Designing a minibinder for polyketide cyclase

Target, polyketide cyclase: MARNEIHVDVPPERVWAVLADGRSYGHWVVGSSEIRDVEPGFPAVGTAFHHKVGIGPLKVADHTSVLESDAPHVLKLKAKARPLGTALVSLELRPQNGGTRVIMVEDAGDKLTQLVFNPLTHLLVRGRNVESLERLKAMAEGRGPSLPDAASS

Starting binder: DEEAEAYLASDPGDVSEEAVLVRLRFRYRVMLGSYPDALDFLRRADLSNPEMREIADEVAAMARKFRPILILMHAYLKAHQ

Every structure and every verdict on binding here is a computer prediction, not a measurement.

Variant 1. Problem: Binder Glu51 and Met52, on helix 3, both rest against target Val130, and Met52 also meets Gly127. What do E51D and M52A do? Solution: The pair is predicted to be harmful. Asp51 still reaches Val130, but Ala52 only grazes it and leaves Gly127, while binder Ser34 loses its hydrogen bond to target Asn118. Alanine may be too short to cover this patch, though the two swaps cannot be separated.

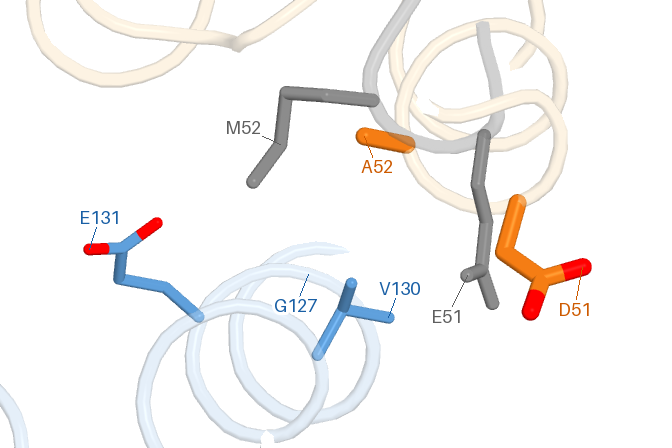
M52A and E51D near target Gly127, Val130 and Glu131, with old side chains gray, new ones orange and target residues blue. Here and below, any dashes link polar atoms that lie close in one sampled model; a bond that most other predictions lack is treated as absent in the text.

Variant 2. Problem: Binder Pro36, on helix 2, has no lasting target contact, while Ile55, on helix 3, lies against target Arg126 and Gly127. How do P36L and I55V fare? Solution: They are predicted to be helpful, and this becomes the working design. Val55 keeps both contacts, Leu36 makes none, and binder Leu8 moves from target Leu112 to Leu115. Replacing proline may steady helix 2, but neither swap can be credited alone.

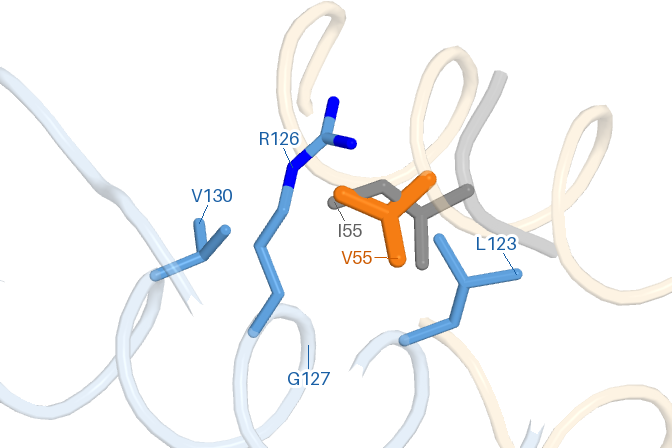
I55V beside target Leu123, Arg126, Gly127 and Val130.

Variant 3. Problem: Binder Asp37 grazes target Leu124, Ala63 grazes Leu120, and Phe66 sits against Asn118 and Leu120. What follows from D37P, A63R and F66R? Solution: The prediction is that they are harmful. Arg66 hydrogen-bonds to Asn118 and still meets Leu120, and the other two remain marginal, but binder Ser34 loses its bond to target Thr121. Two charges beside a leucine, or a proline within helix 2, could outweigh the new bond.

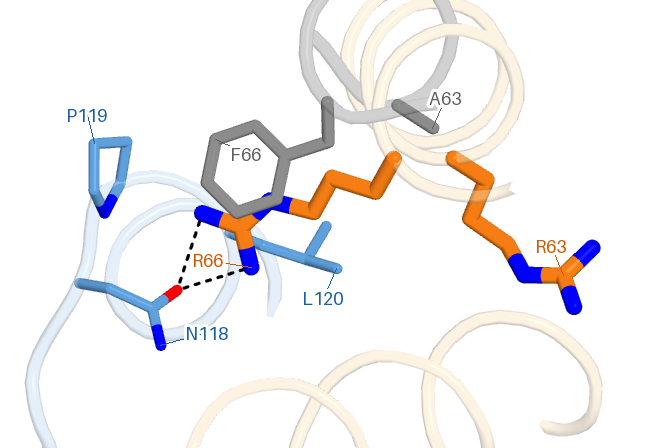
F66R and A63R near target Asn118, Pro119 and Leu120.

Variant 4. Problem: Binder Ala38, on helix 2, touches target Leu120, while Pro68, on helix 3, has no steady partner. Do A38G and P68A matter? Solution: They are predicted to be harmless, and the working design stays. Gly38 gives up Leu120 and only brushes target Leu124, and Ala68 makes no contact. The lost methyl group may contribute little, or the helix-friendly Ala68 may offset it.

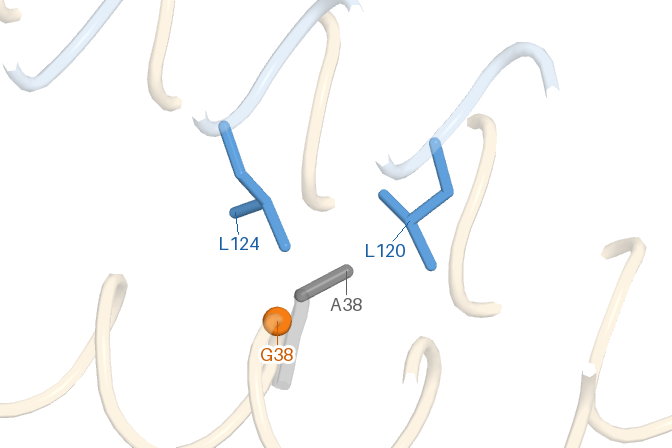
A38G near target Leu120 and Leu124.

Variant 5. Problem: Binder Val55 meets target Arg126 and Gly127, and Met62, further along helix 3, covers Pro119, Leu120 and Leu123. What happens with V55I and M62Q? Solution: The pair is predicted to be harmless but is not kept. Both positions retain their partners, and binder Leu8 regains target Leu112. Glutamine is similar to methionine in length and can apparently lie along the same surface. Restoring Ile55 carries no evident cost in this pairing.

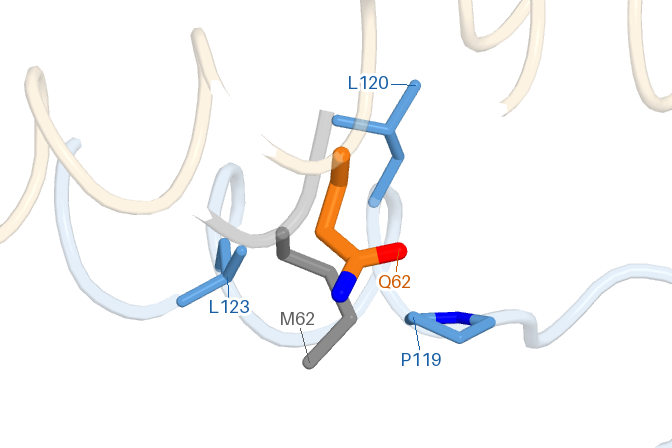
M62Q against target Pro119, Leu120 and Leu123.

Variant 6. Problem: Binder Ala38 touches target Leu120, Glu51 touches Val130, and Met62 spans Pro119, Leu120 and Leu123. What comes of A38I, E51M and M62D? Solution: They are predicted to be harmless overall, and none is retained. Ile38 adds target Leu123 and Leu124, Met51 adds Ile6 and Glu134, and Asp62 keeps only Leu123. The binder shifts: its Leu8 and Phe26 leave target Leu115 for Pro83 and Leu58 respectively, its Val30 gains Leu84, and its Ser34 loses the Thr121 bond. New hydrophobic packing seems to balance the losses.

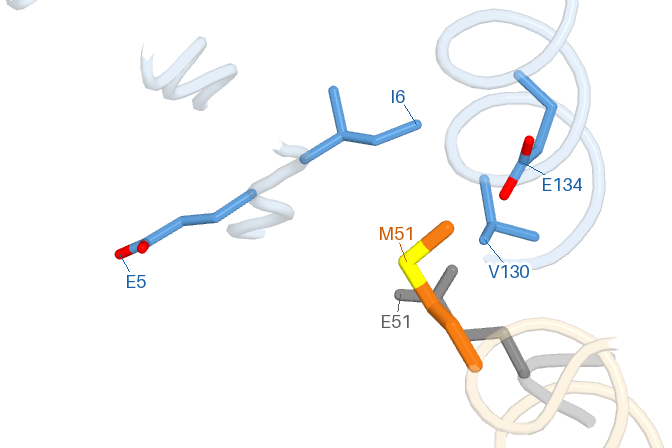
E51M near target Glu5, Ile6, Val130 and Glu134.

Variant 7. Problem: On helix 2, binder Asp37 grazes target Leu124 and Phe41 lies against Leu124 and Gly127, while Glu51 meets Val130. How do D37E, F41Y and E51Q do? Solution: This set is predicted to be harmful. Glu37 now rests on Leu124 and the other two keep their partners, but binder Met52 loses target Gly127. The added hydroxyl of Tyr41 may crowd this nonpolar spot, although the contacts do not single out a cause.

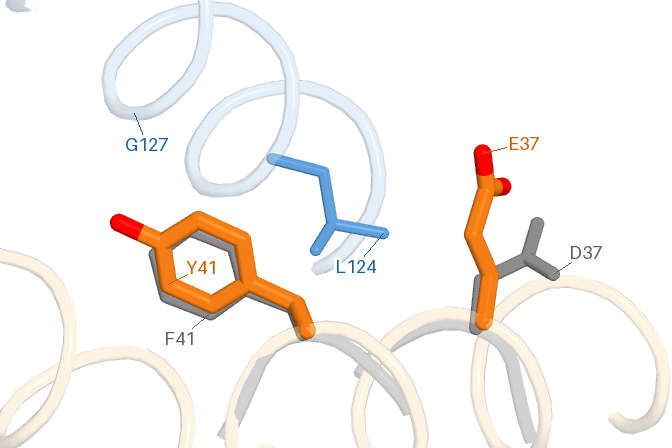
F41Y and D37E beside target Leu124 and Gly127.

Variant 8. Problem: Binder Leu8, on helix 1, and Phe26, on helix 2, share target Leu115, and Ala38 touches Leu120. What is the effect of L8E, F26A and A38L? Solution: They are predicted to be very harmful, and the binder can no longer be placed reliably. Adding a charge and removing a ring plausibly strips the hydrophobic cover from Leu115. The bulkier Leu38 may contribute, though Ile38 is tolerated in variant 6.

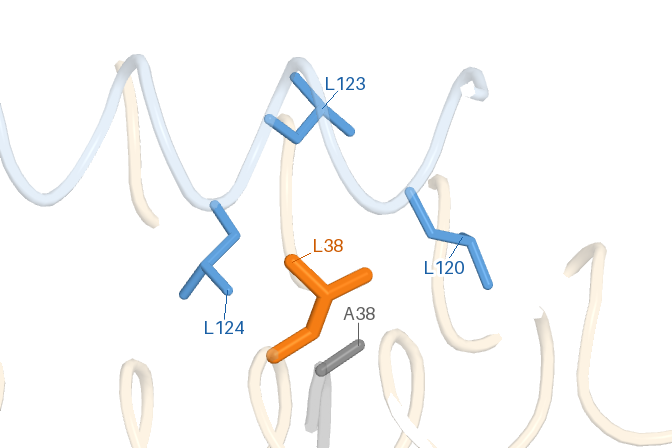
A38L near target Leu120, Leu123 and Leu124.

Variant 9. Problem: Binder Asp37 brushes target Leu124, Glu51 meets Val130, and Met62 covers Pro119, Leu120 and Leu123. What about D37E, E51Q and M62A? Solution: These are predicted to be harmless, leaving the working design as it is. Glu37 rests on Leu124, Gln51 keeps Val130 and hydrogen-bonds to the backbone of target Glu5, and Ala62 only skims Leu120 and Leu123. The bulk of Met62 seems dispensable here. Variant 7 shares the first two swaps, which casts suspicion on its Tyr41.

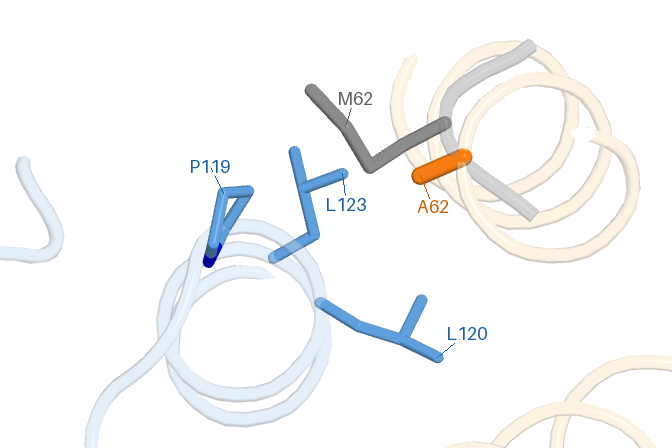
M62A near target Pro119, Leu120 and Leu123.

Variant 10. Problem: Neither binder Glu5, on helix 1, nor Arg27, on helix 2, has a steady target contact. What does reversing their charges with E5R and R27E do? Solution: The exchange is predicted to be harmless and is not adopted. Neither new side chain engages the target, and net charge is unchanged, which may explain why so little happens.

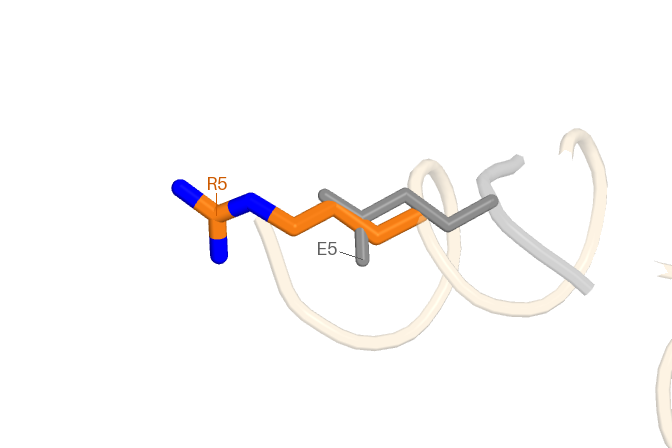
E5R on the binder, with no target residue close enough to draw.

Variant 11. Problem: Binder Ala4, on helix 1, is just within reach of target Leu112, as Asp37 is of Leu124. What results from A4I and D37Y? Solution: The larger side chains are predicted to be harmless, and the working design stands. Ile4 settles on Leu112 and Tyr37 on Leu124, while binder Leu8 loses target Leu115. Extra packing at the rim may simply trade one contact for another.

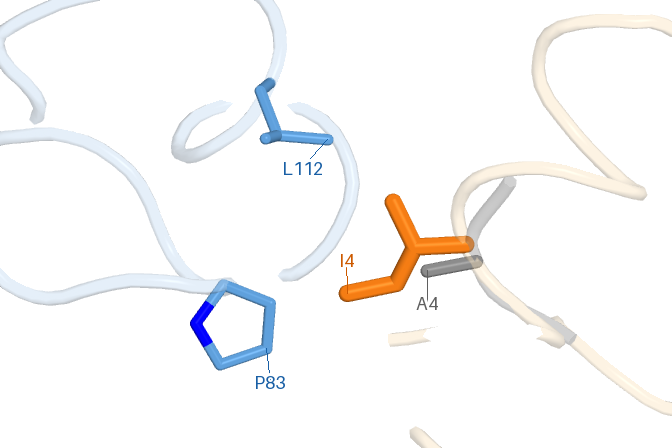
A4I near target Pro83 and Leu112, with the old binder laid onto the new pose.

Variant 12. Problem: On helix 2, binder Val30 meets target Val116, while Ser34 hydrogen-bonds to Asn118 and Thr121 and touches Leu120. How do V30Y and S34F fare? Solution: The two rings are predicted to be very harmful. Tyr30 still meets Val116, but Phe34 only leans on Thr121, with both hydrogen bonds gone, and binder Phe26 loses target Leu115. Phenylalanine has no hydroxyl to offer, and the added bulk probably holds the helix away.

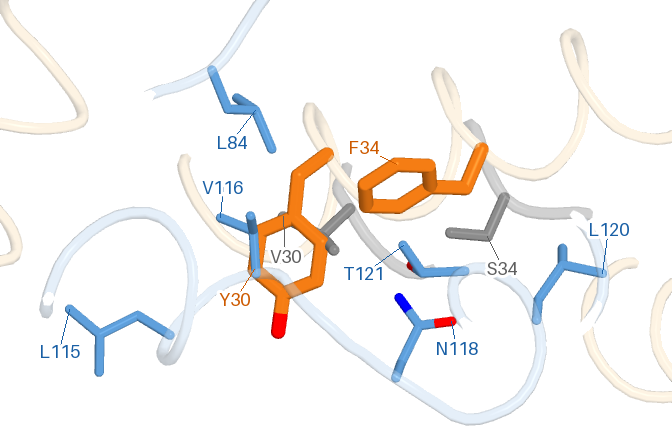
S34F and V30Y near target Leu115, Val116, Asn118, Leu120 and Thr121.

Variant 13. Problem: On helix 3, binder Met62 covers target Pro119, Leu120 and Leu123, and Phe66 meets Asn118 and Leu120. What do M62I and F66S bring? Solution: The predicted effect is very harmful. Ile62 keeps only Leu120, Ser66 has no lasting contact, and binder Ser34 loses both hydrogen bonds. Since position 62 tolerates several other residues, the missing ring is the likelier cause, and it may help hold target Asn118 near Ser34.

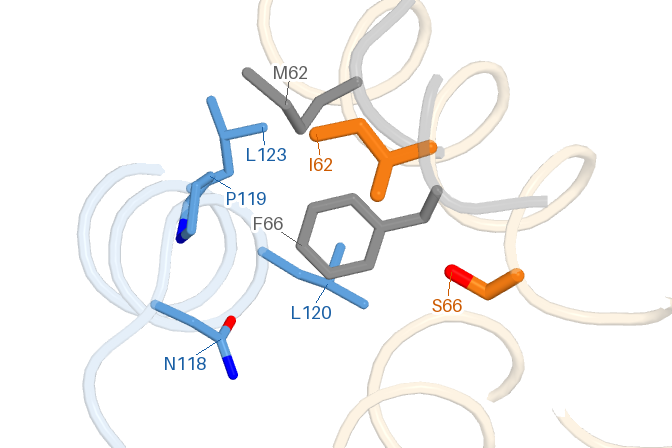
M62I and F66S near target Asn118, Pro119, Leu120 and Leu123.

Variant 14. Problem: Binder Phe26 rests on target Leu115, Glu51 on Val130, and Val55 on Arg126 and Gly127. What happens with F26E, E51R and V55Y? Solution: Together they are predicted to be very harmful, with no dependable binding arrangement. Glutamate is a poor partner for leucine, and tyrosine may be too large where the helices approach closely at Gly127. Any of the three swaps could contribute.

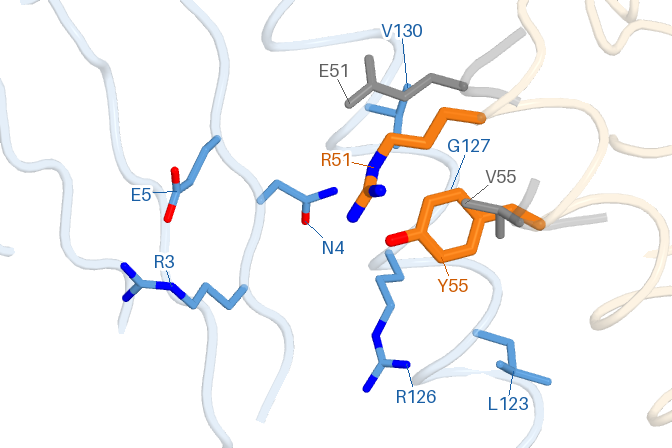
V55Y and E51R near target Glu5, Arg126, Gly127 and Val130.

Variant 15. Problem: Binder Val30 touches target Val116, Ala38 touches Leu120, and Met52 meets Gly127 and Val130. What follows from V30M, A38I and M52L? Solution: Although all three stay hydrophobic, they are predicted to be very harmful, and the binder's position becomes uncertain. Shape may be the issue, as Met30 is longer than valine and Leu52 is branched and less flexible than methionine. Ile38 is tolerated in variant 6, but there the binder shifts.

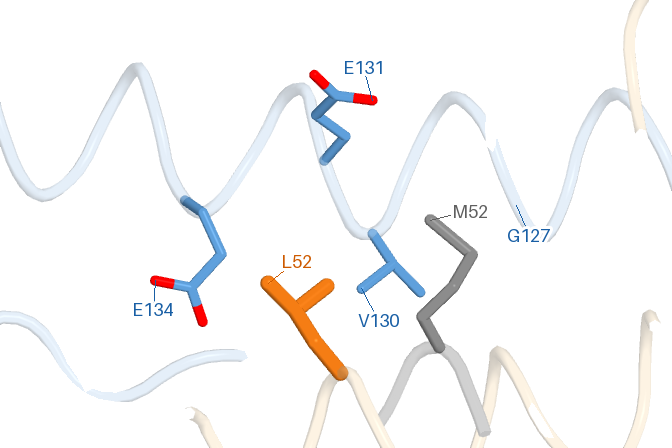
M52L near target Gly127, Val130, Glu131 and Glu134.

Variant 16. Problem: Binder Ser10, in a loop, and Val22, on helix 2, have no steady target contact, and Asp37 grazes target Leu124. What comes of S10Q, V22F and D37N? Solution: The set is predicted to be helpful and becomes the working design. The swapped positions gain no contacts, but binder Leu8 adds target Lys111 and Leu112. Gln10 or Phe22 may reposition helix 1, and Asn37 removes a charge beside a leucine, but no single cause is established.

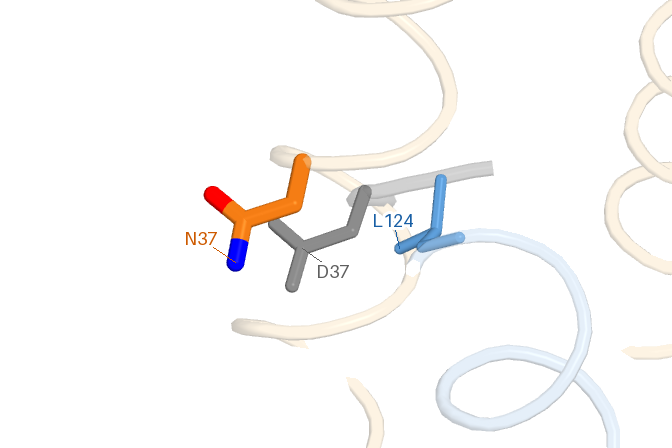
D37N beside target Leu124.

Variant 17. Problem: Binder Phe26 meets target Leu115, Met52 meets Gly127 and Val130, and Glu58 touches Leu123 and forms a salt bridge with Arg126. How do F26H, M52Q and E58G do? Solution: They are predicted to be very harmful, leaving no trustworthy model of the complex. Two hydrophobic side chains turn polar, and glycine removes the salt bridge and may loosen helix 3. The blame cannot be divided among them.

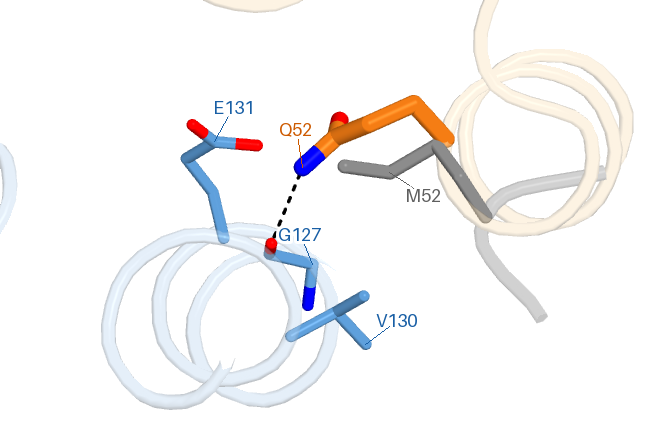
M52Q near target Gly127, Val130 and Glu131.

Variant 18. Problem: Binder Arg27 has no steady target contact, and Ala38 touches target Leu120. What do R27E and A38G do together? Solution: This pairing is predicted to be harmful. Glu27 makes no contact, and Gly38 only brushes target Leu124. Binder Val59 picks up Leu120, but binder Tyr7 and Leu8 lose target Leu115 and Lys111 respectively. Each swap is tolerated earlier with a different partner, so their cost may depend on the surrounding sequence.

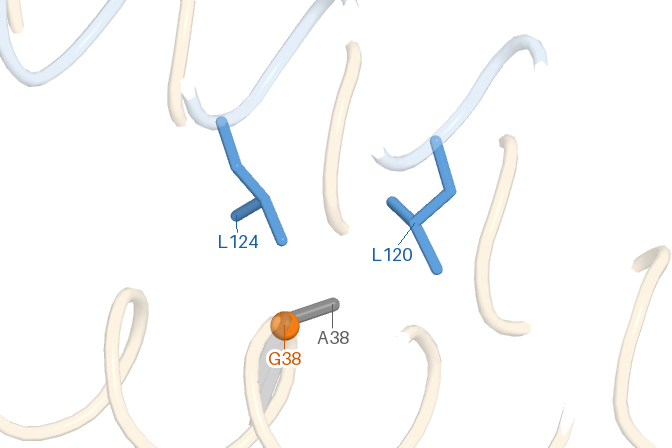
A38G beside target Leu120 and Leu124.

The best design overall is variant 16, which carries S10Q, V22F, P36L, D37N and I55V. It is predicted to bind far better than the start, with a confidently modelled interface.

Final binder: DEEAEAYLAQDPGDVSEEAVLFRLRFRYRVMLGSYLNALDFLRRADLSNPEMREVADEVAAMARKFRPILILMHAYLKAHQ

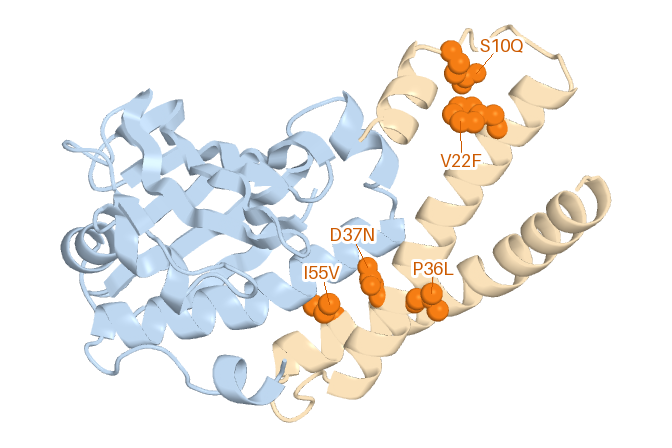
The final complex, with the target pale blue, the binder pale orange and side chains that differ from the start as orange spheres.

The predictions favor hydrophobic cover along the target's helical surface from Leu112 to Val130. Binder Tyr7, Leu8 and Phe26 gather on target Leu115, Val30 meets Val116, Ala38 and Phe66 meet Leu120, Phe41 and Val59 meet Leu124, and Met52 lies over Gly127 and Val130. Position 55 suits valine or isoleucine. Polar contacts complete the fit: the small binder Ser34 bonds to target Asn118 and Thr121, Glu58 pairs with Arg126, and Asn49 bonds to Glu134.

The predictions disfavor replacing binder Phe26, Met52 or Phe66, enlarging Val30 or Ser34, and probably putting tyrosine at 41, though all these swaps come with others. Binder positions 37, 51 and 62 are more forgiving. Both predicted gains come from variants that preserve the central contacts and mostly change residues with little or no direct hold on the target.